# Fitting an antibody to a charged patch on a methyltransferase

This site on methylated-DNA--protein-cysteine methyltransferase poses a problem of mixed chemistry. Its helices carry lysines and glutamates among leucines, and beside them runs an acidic tail. A binder has to cover the greasy parts while giving each buried charge a partner to replace the water it loses.

Every structure and outcome here is a computational prediction, and none has been measured.

Target: MNTQTEFSQEVLKLIKSIPRGKVITYGDIARLAGHPHGARGVGWLLHSCTKSHNLPWQRVLKSRGALSFPANSHHYLLQKELLEKEDIIIINGHVDLKKYSWDGEP

Starting antibody Fv: VH: QVQLVQSGAEVKKPGASVKVSCKASGYSSAFISIHWVRQAPGQGLEWMGRINLQRGETKYAPRLQDRVTMTRDTSTSTVYMELSSLRSEDTAVYYCARLAFIRSDYWGQGTTVTVSS VL: DVVMTQSPLSLPVTLGQPASISCKSSQSRVRSNPPVVFNWFQQRPGQSPRRLIYEVRKDKSGVPDRFSGSGSGTDFTLKISRVEAEDVGVYYCMQSGPNQQTFGQGTRLEIK

Predicted complex (target, then binder):
């Protein structure tokens, strides 16, 4: 996968910068990267680049803080476990964004 | 397009307080932080603090933390900076700004606050 | 408390010549979690500041190719390869940390 586009570079940098114990949605990453309708592109980059770039993929959530995979799927359970190890509370498949969302500040 | 529009100039006496508003218009700002930066005449920029518009979480510069309060009104997408116990040294232009990771920062037009006896 | 020290504070430059502005942090932030971010801002006469460099990279939106940033650890540099008349203004470095942001004192660039 070629990740040399300006959007791809900004998205990868933003994802790498999400602090431990914080989360953010695909849509909000796209907005921070300057492309407010680019949420699907963020998802594609995570799918394509997480392993090669060692991305903290668990910290990226669907809208309203929903975990990123079908309930009780393998990846859902892994995401849940990783987030809980970061002391993030998950209730009914959702993370409270008011408490845990990252605002793009260090 | 995001714009930051600030309230008008203020003239205050020492010991008073000032409250400057900054309205964010245009694109959604549900998770953004707004920074406040001031500049005294002929001087450099001084960071005062920031507030998250959605959560209301604040961080203040240590020098100012006892005198500055930042609040927000999510229904109007407006943040407020209040500086109390004003001194002549607080005479400055006060800017609100969005300084996120993205390339385009946005700055308000500045609000001149003059503190004189 | 982090102190950001710029040098020089006044920089007269001949049109078309290069310019270089140094910024030194009193504390290394490489070990911070999350990492500290260094920025460069330009303030033209009578205008609000604007960001030129995010981290050590050039901000691409509306920033000419002649501006570049470099550095690591505590030492950072803004370079202008060929100064133009529109570059007159004051340049600020800024360190963004988890608890506060800190500006340098500013460097006034003038055409001599």
């Amino acid at each position: 996968m070629n990740t040399q586009t300006e959007f791809s570079q900004e998205v990868l940098k933003l994802i790498k910068s999400i602090p431990r114990g914080k989360v953010i949605t695909y849509g909000d990453i796209a907005r921070l990267a300057g492309h407010p309708h680019g949420a699907r592109g963020v998802g594609w980059l995570l799918h394509s680049c997480t392993k090669s770039h060692n991305l903290p993929w668990q910290r990226v959530l669907k809208s309203r803080g929903a975990l990123s995979f079908p309930a009780n799927s393998h990846h859902y359970l892994l995401q849940k476990e990783l987030l809980e190890k970061e002391d993030i509370i998950i209730i009914n498949g959702h993370v409270d964004l008011k408490k845990y969302s990252w605002d793009g500040e260090p | 397009q995001v714009q930051l529009v600030q309230s008008g100039a203020e003239v205050k006496k020492p010991g008073a307080s000032v409250k400057v508003s900054c309205k964010a218009s245009g694109y959604s700002s549900a998770f953004i932080s707004i920074h406040w930066v001031r500049q005294a005449p002929g001087q450099g920029l001084e960071w005062m603090g920031r507030i998250n518009l959605q959560r209301g979480e604040t961080k203040y510069a240590p020098r100012l933390q006892d005198r500055v309060t930042m609040t927000r009104d999510t229904s109007t997408s407006t943040v407020y900076m209040e500086l109390s116990s004003l001194r002549s040294e607080d005479t400055a232009v006060y800017y609100c700004a969005r300084l996120a990771f993205i390339r385009s920062d946005y700055w308000g037009q500045g609000t001149t606050v003059t503190v004189s006896s | 408390d982090v102190v950001m020290t710029q040098s020089p504070l006044s920089l007269p430059v001949t049109l078309g010549q290069p310019a270089s502005i140094s910024c030194k942090s009193s504390q290394s932030r490489v070990r911070s979690n999350p990492p500290v971010v260094f920025n460069w801002f330009q303030q033209r006469p009578g205008q609000s500041p604007r960001r030129l460099i995010y981290e050590v990279r050039k901000d691409k939106s509306g920033v000419p190719d002649r501006f570049s940033g470099s550095g690591s650890g505590t030492d950072f540099t803004l370079k202008i390869s060929r100064v133009e008349a529109e570059d007159v203004g004051v340049y600020y470095c800024m360190q963004s940390g988890p608890n506060q942001q800190t500006f340098g004192q500013g460097t006034r660039l003038e055409i001599k």

H: and L: mark the antibody's heavy and light chains, and target residues have no prefix. Numbering is sequential along each chain. Each variant is built on, and compared with, the best design so far, called the reference.

## 1. H:R50Q

Problem: What does H:R50Q, a neutralizing swap in CDR-H2, do?

Solution: Predicted binding is reduced. The arginine lies against E105 and forms a salt bridge with it. The variant cannot be placed reliably on the target, so the missing charge pair is only a likely cause.

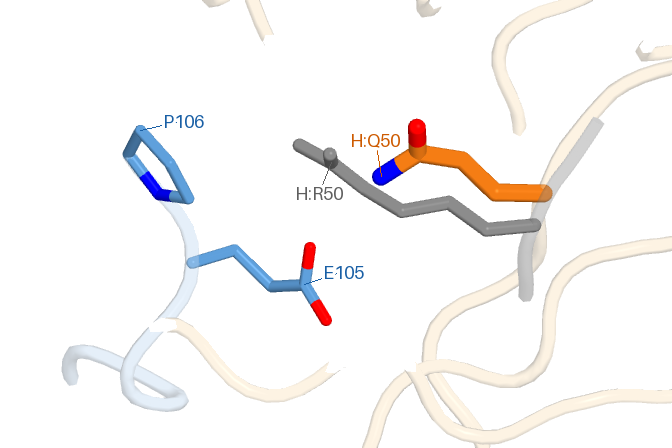
H:R50Q near E105 and P106, with the old side chain gray, the new one orange and target residues blue. Dashes in these pictures mark polar contacts in a single prediction; the text goes by what most predictions agree on, which may be fewer bonds.

## 2. L:S96R

Problem: How does L:S96R, which adds a charge to CDR-L3, fare?

Solution: It comes out ahead in the prediction and becomes the reference. Serine has no lasting contact, whereas arginine pairs with E105 and rests against P106, probably because it has both the reach and the charge for the acidic tail. Elsewhere, H:R50 gains a hydrogen bond to the P106 backbone and H:R103 a salt bridge to E10, while H:F101 leaves W102 and G104.

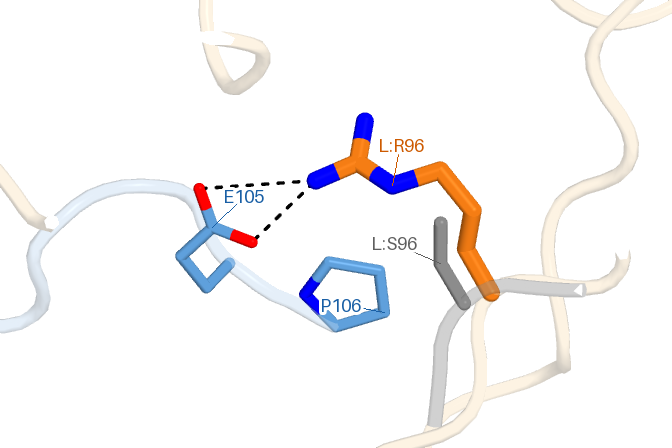
L:S96R beside E105 and P106.

## 3. H:F31H and H:A100Y

Problem: What happens when H:F31H in CDR-H1 joins H:A100Y in CDR-H3?

Solution: The variant scores below the reference. Histidine keeps phenylalanine's contact with D28 and adds a hydrogen bond. Alanine sits against G104 and E105, but tyrosine meets L32 instead, and H:R50 and H:R98 lose bonds to the tail. Crowding is plausible, though neither swap is tested alone.

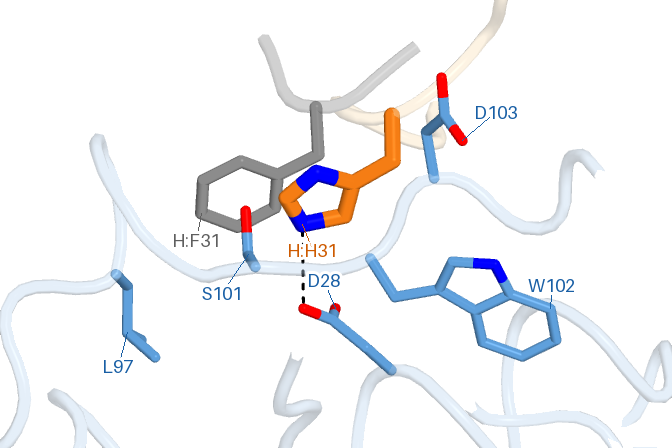
H:F31H amid D28, L97, S101, W102 and D103.

## 4. H:A100H and H:F101E

Problem: How does CDR-H3 respond to H:A100H with H:F101E?

Solution: Predicted binding is sharply reduced. Histidine trades alanine's tail contacts for L32, while glutamate touches P106 in place of phenylalanine's L32. The same arginine bonds vanish as in variant 3. Bulk at H:100 and an acid near the acidic tail may both contribute.

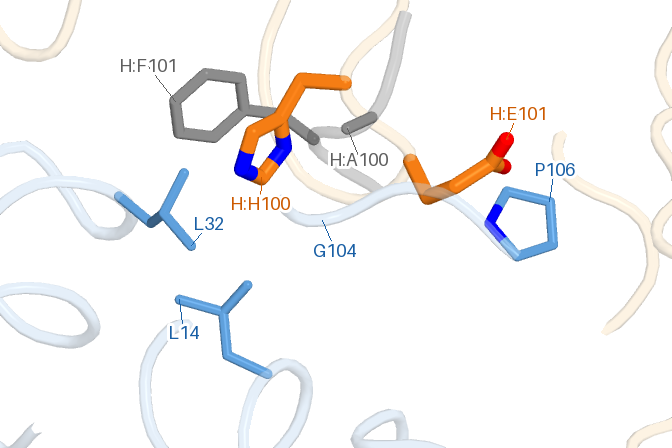
H:A100H and H:F101E near L14, L32, G104 and P106, with the old binder overlaid on the new pose.

## 5. L:P34G and L:Q101Y

Problem: What follows from L:P34G in CDR-L1 plus L:Q101Y in CDR-L3?

Solution: The pair is predicted to impair binding. Neither residue at L:34 holds a stable contact. Tyrosine hydrogen-bonds to E105, which glutamine only grazes, but the binder shifts, and H:R50 and H:R98 lose their bonds to the tail's backbone. Those losses may outweigh the gain.

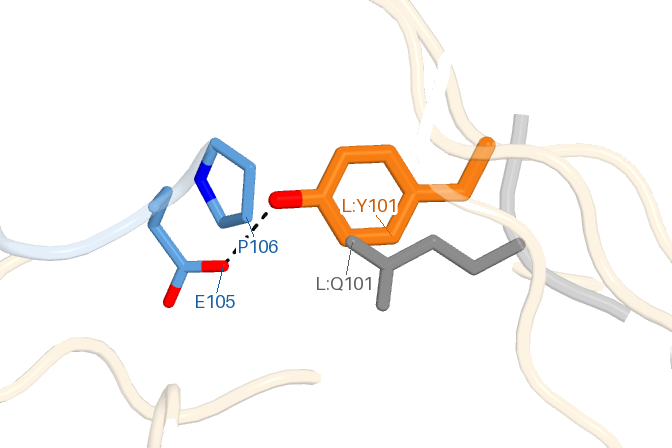
L:Q101Y beside E105 and P106.

## 6. H:F101L and H:S104Y

Problem: Where do the CDR-H3 swaps H:F101L and H:S104Y leave the design?

Solution: Predicted binding is improved, and both carry forward. Where phenylalanine touches L32, leucine nestles among K13, W102 and P106, and its backbone hydrogen-bonds to that of G104. Neither serine nor tyrosine at H:104 has a persistent contact here. Leucine's compact, branched shape may suit the space between helix and tail, but the credit cannot be divided.

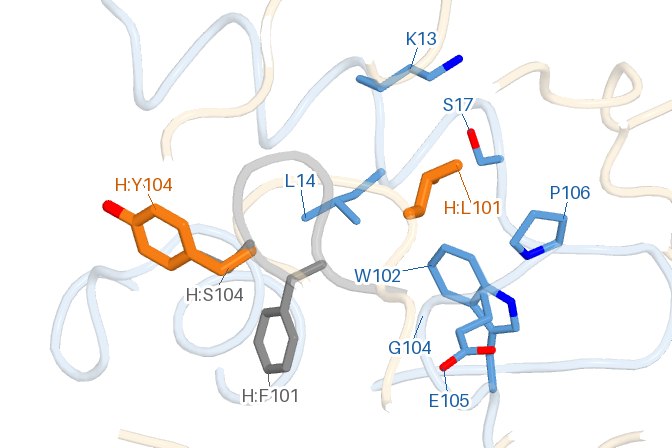
H:F101L and H:S104Y near K13, W102, G104 and P106, with the old binder overlaid on the new pose.

## 7. L:N33S

Problem: Does L:N33S, a smaller polar residue in CDR-L1, matter?

Solution: It scores above the reference and replaces it. Neither side chain engages the target consistently, and neighboring L:P34 loses touch with S17. The contacts do not explain this gain.

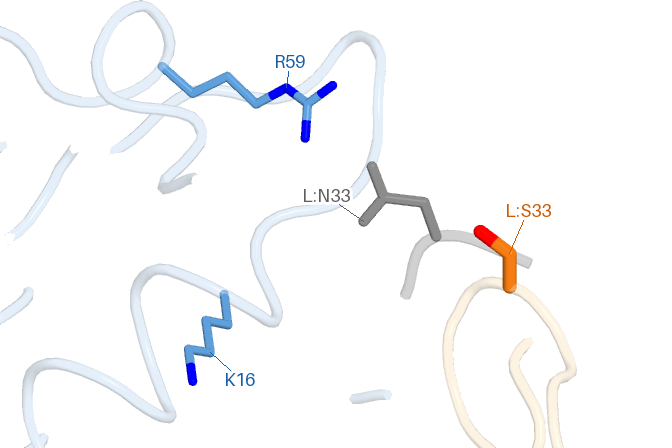
L:N33S with target residues K16 and R59.

## 8. H:F31I

Problem: What does H:F31I, from aromatic to branched in CDR-H1, change?

Solution: The variant comes out far behind in the prediction. In this reference, phenylalanine lies across L97, K98 and S101. Isoleucine meets D28 and D103 instead, and H:R98 loses its bond to the D103 backbone. Being hydrophobic seems insufficient without the ring's broad face.

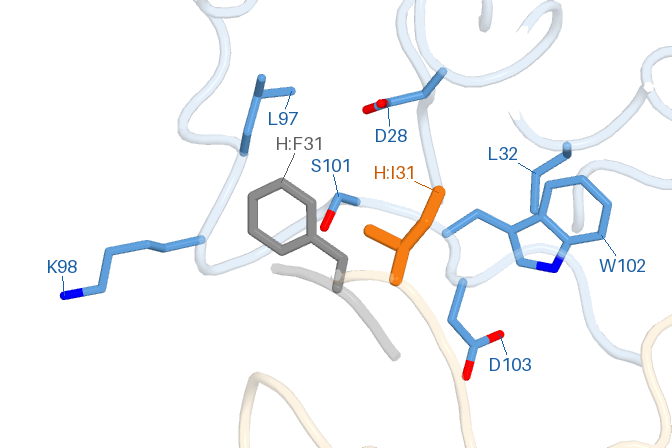
H:F31I amid D28, L97, K98, S101 and D103.

## 9. H:R55Q and H:L101Y

Problem: How do H:R55Q in CDR-H2 and H:L101Y in CDR-H3 combine?

Solution: They score far below the reference. Glutamine keeps arginine's hydrogen bonds to the K98 and S101 backbone and adds others to K22 and the K99 backbone. Tyrosine bonds to S17 but gives up leucine's contacts with K13 and L14. That lost packing or the lost charge could be responsible; extra hydrogen bonds guarantee nothing.

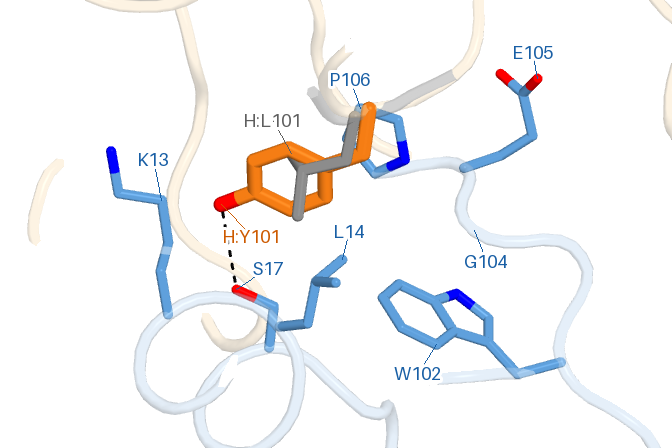
H:L101Y amid K13, L14, S17, W102 and P106.

## 10. L:Y54W and L:E55D

Problem: What is the effect of framework swap L:Y54W alongside L:E55D in CDR-L2?

Solution: Predicted binding is reduced. Tryptophan leans on K13 and drops tyrosine's hydrogen bond to E10. The shorter aspartate keeps the K13 salt bridge but not glutamate's packing against that lysine. Either loss may count.

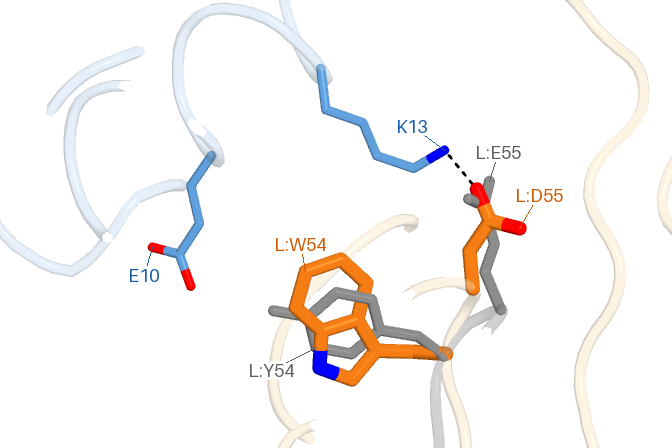
L:Y54W and L:E55D beside E10 and K13.

## 11. L:R57Y

Problem: How does L:R57Y in CDR-L2 compare?

Solution: It comes out behind in the prediction. Although this arginine sits near the like charge of K13 in the starting design, in the reference it hydrogen-bonds to Q9. Tyrosine finds no regular partner, which suggests that bond is useful.

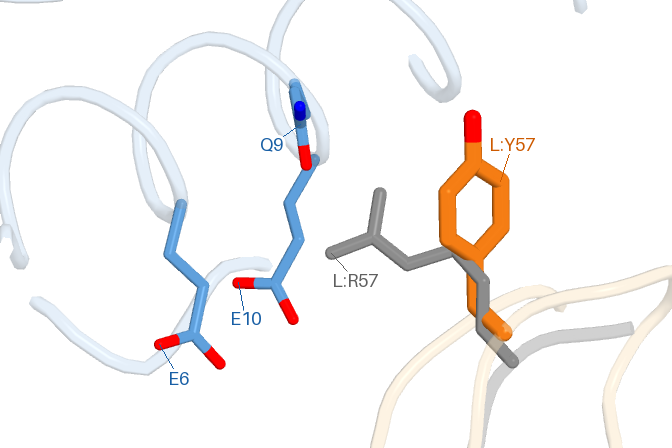
L:R57Y near E6, Q9 and E10.

## 12. H:R55E

Problem: What does reversing a CDR-H2 charge with H:R55E do?

Solution: It is predicted to impair binding greatly. Despite nearby K22, arginine bonds to the backbone of K98 and S101 and lies against K99. Glutamate merely touches K98, and H:F31 slips off L97 and S101. Backbone carbonyls need a hydrogen-bond donor, which probably counts against a carboxylate.

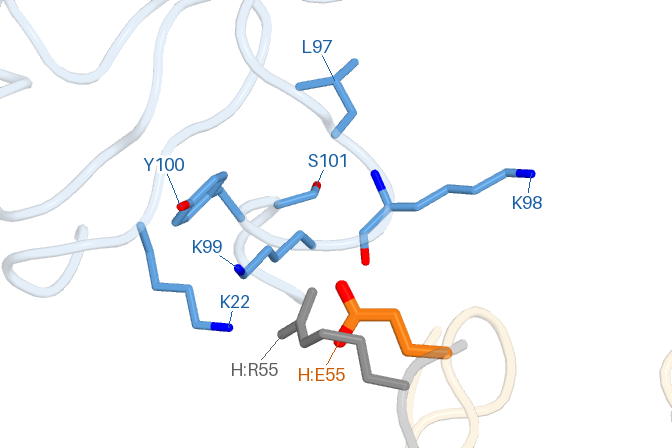
H:R55E near K22, K98, K99 and S101.

## 13. H:R55N

Problem: What about a neutral amide there, H:R55N?

Solution: This variant scores below the reference. Asparagine retains the bond to the K98 backbone but loses S101 and K99. A short donor apparently does only part of arginine's job.

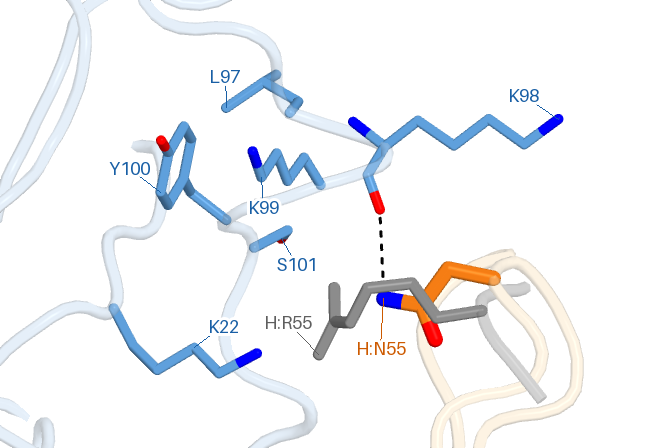
H:R55N near K22, K98, K99 and S101.

## 14. H:F31N and H:I102T

Problem: How do the polar swaps H:F31N in CDR-H1 and H:I102T in CDR-H3 fare?

Solution: Together they reduce predicted binding. Asparagine replaces the ring's packing with hydrogen bonds to S101 and W102 and a contact with D103. Threonine touches L32 instead of isoleucine's E10, K13 and L14, and H:R98 lets go of D103 and E105. Lost nonpolar surface at either position may be the cost.

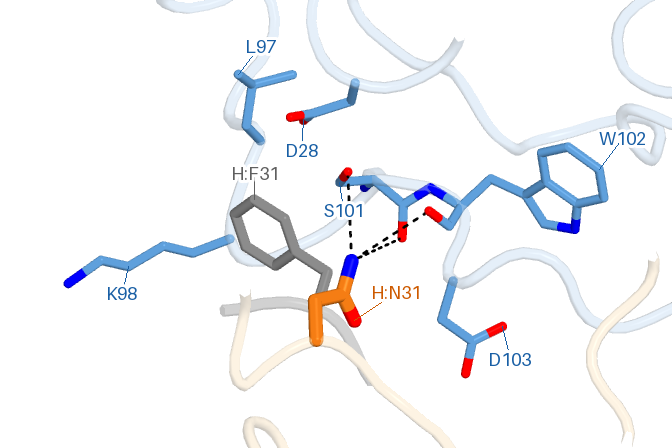
H:F31N amid L97, K98, S101, W102 and D103.

## 15. H:S29N and H:R55Y

Problem: What comes of pairing H:S29N in CDR-H1 with H:R55Y in CDR-H2?

Solution: The pair falls far behind in the prediction. H:29 goes from brushing D28 to brushing R31. Tyrosine covers L97, K98 and S101 without arginine's backbone bonds, while H:F31 moves toward D28 and D103. The rings may compete for one patch, though neither swap is isolated.

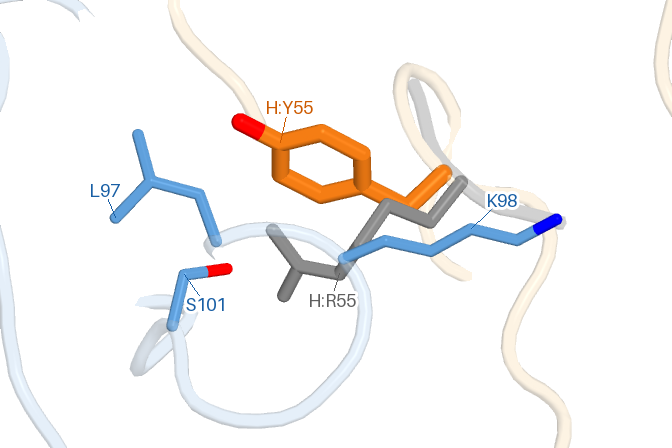
H:R55Y near L97, K98 and S101, with the old binder overlaid on the new pose.

## The overall best design

Variant 7, carrying L:S96R, H:F101L, H:S104Y and L:N33S, scores far above the start. Its interface is modelled with confidence, and in it H:Y104 rests against L32.

Final Fv: VH: QVQLVQSGAEVKKPGASVKVSCKASGYSSAFISIHWVRQAPGQGLEWMGRINLQRGETKYAPRLQDRVTMTRDTSTSTVYMELSSLRSEDTAVYYCARLALIRYDYWGQGTTVTVSS VL: DVVMTQSPLSLPVTLGQPASISCKSSQSRVRSSPPVVFNWFQQRPGQSPRRLIYEVRKDKSGVPDRFSGSGSGTDFTLKISRVEAEDVGVYYCMQRGPNQQTFGQGTRLEIK

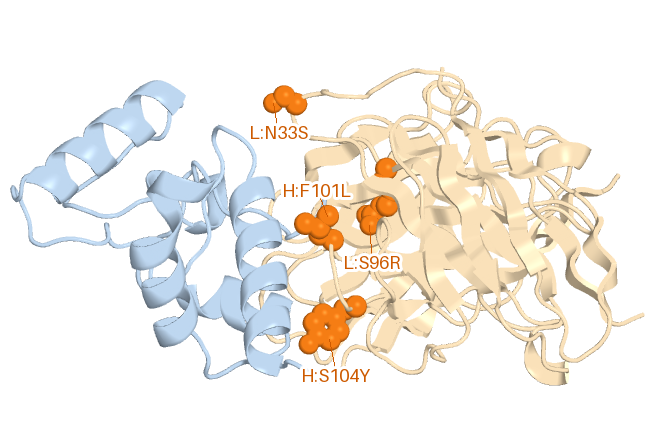
The final complex, with the target pale blue, the binder pale orange and side chains that differ from the start as orange spheres.

## What this target wants

The predictions favor positive charge and hydrogen bonds around the acidic tail. H:R50, H:R98 and L:R96 all pair with E105, while H:H35 bonds to E105 and H:S33 to D103.

They also favor nonpolar side chains of particular shapes: phenylalanine at H:31 over L97 and K98, and aliphatic residues at H:101 and H:102 against K13 and L14. Polar partners line that helix, with H:R103 and L:Y54 at E10, L:E55 at K13 and L:R57 at Q9. At H:55, arginine's long reach to the target backbone is preferred despite K22.

The changes to avoid, on these predictions, are replacing the contacting arginines, removing the H:31 ring and, less certainly because those swaps come in pairs, enlarging H:A100 or H:L101. Every variant that loses the bond from H:R98 to the D103 backbone scores below its reference, whatever new contacts it gains.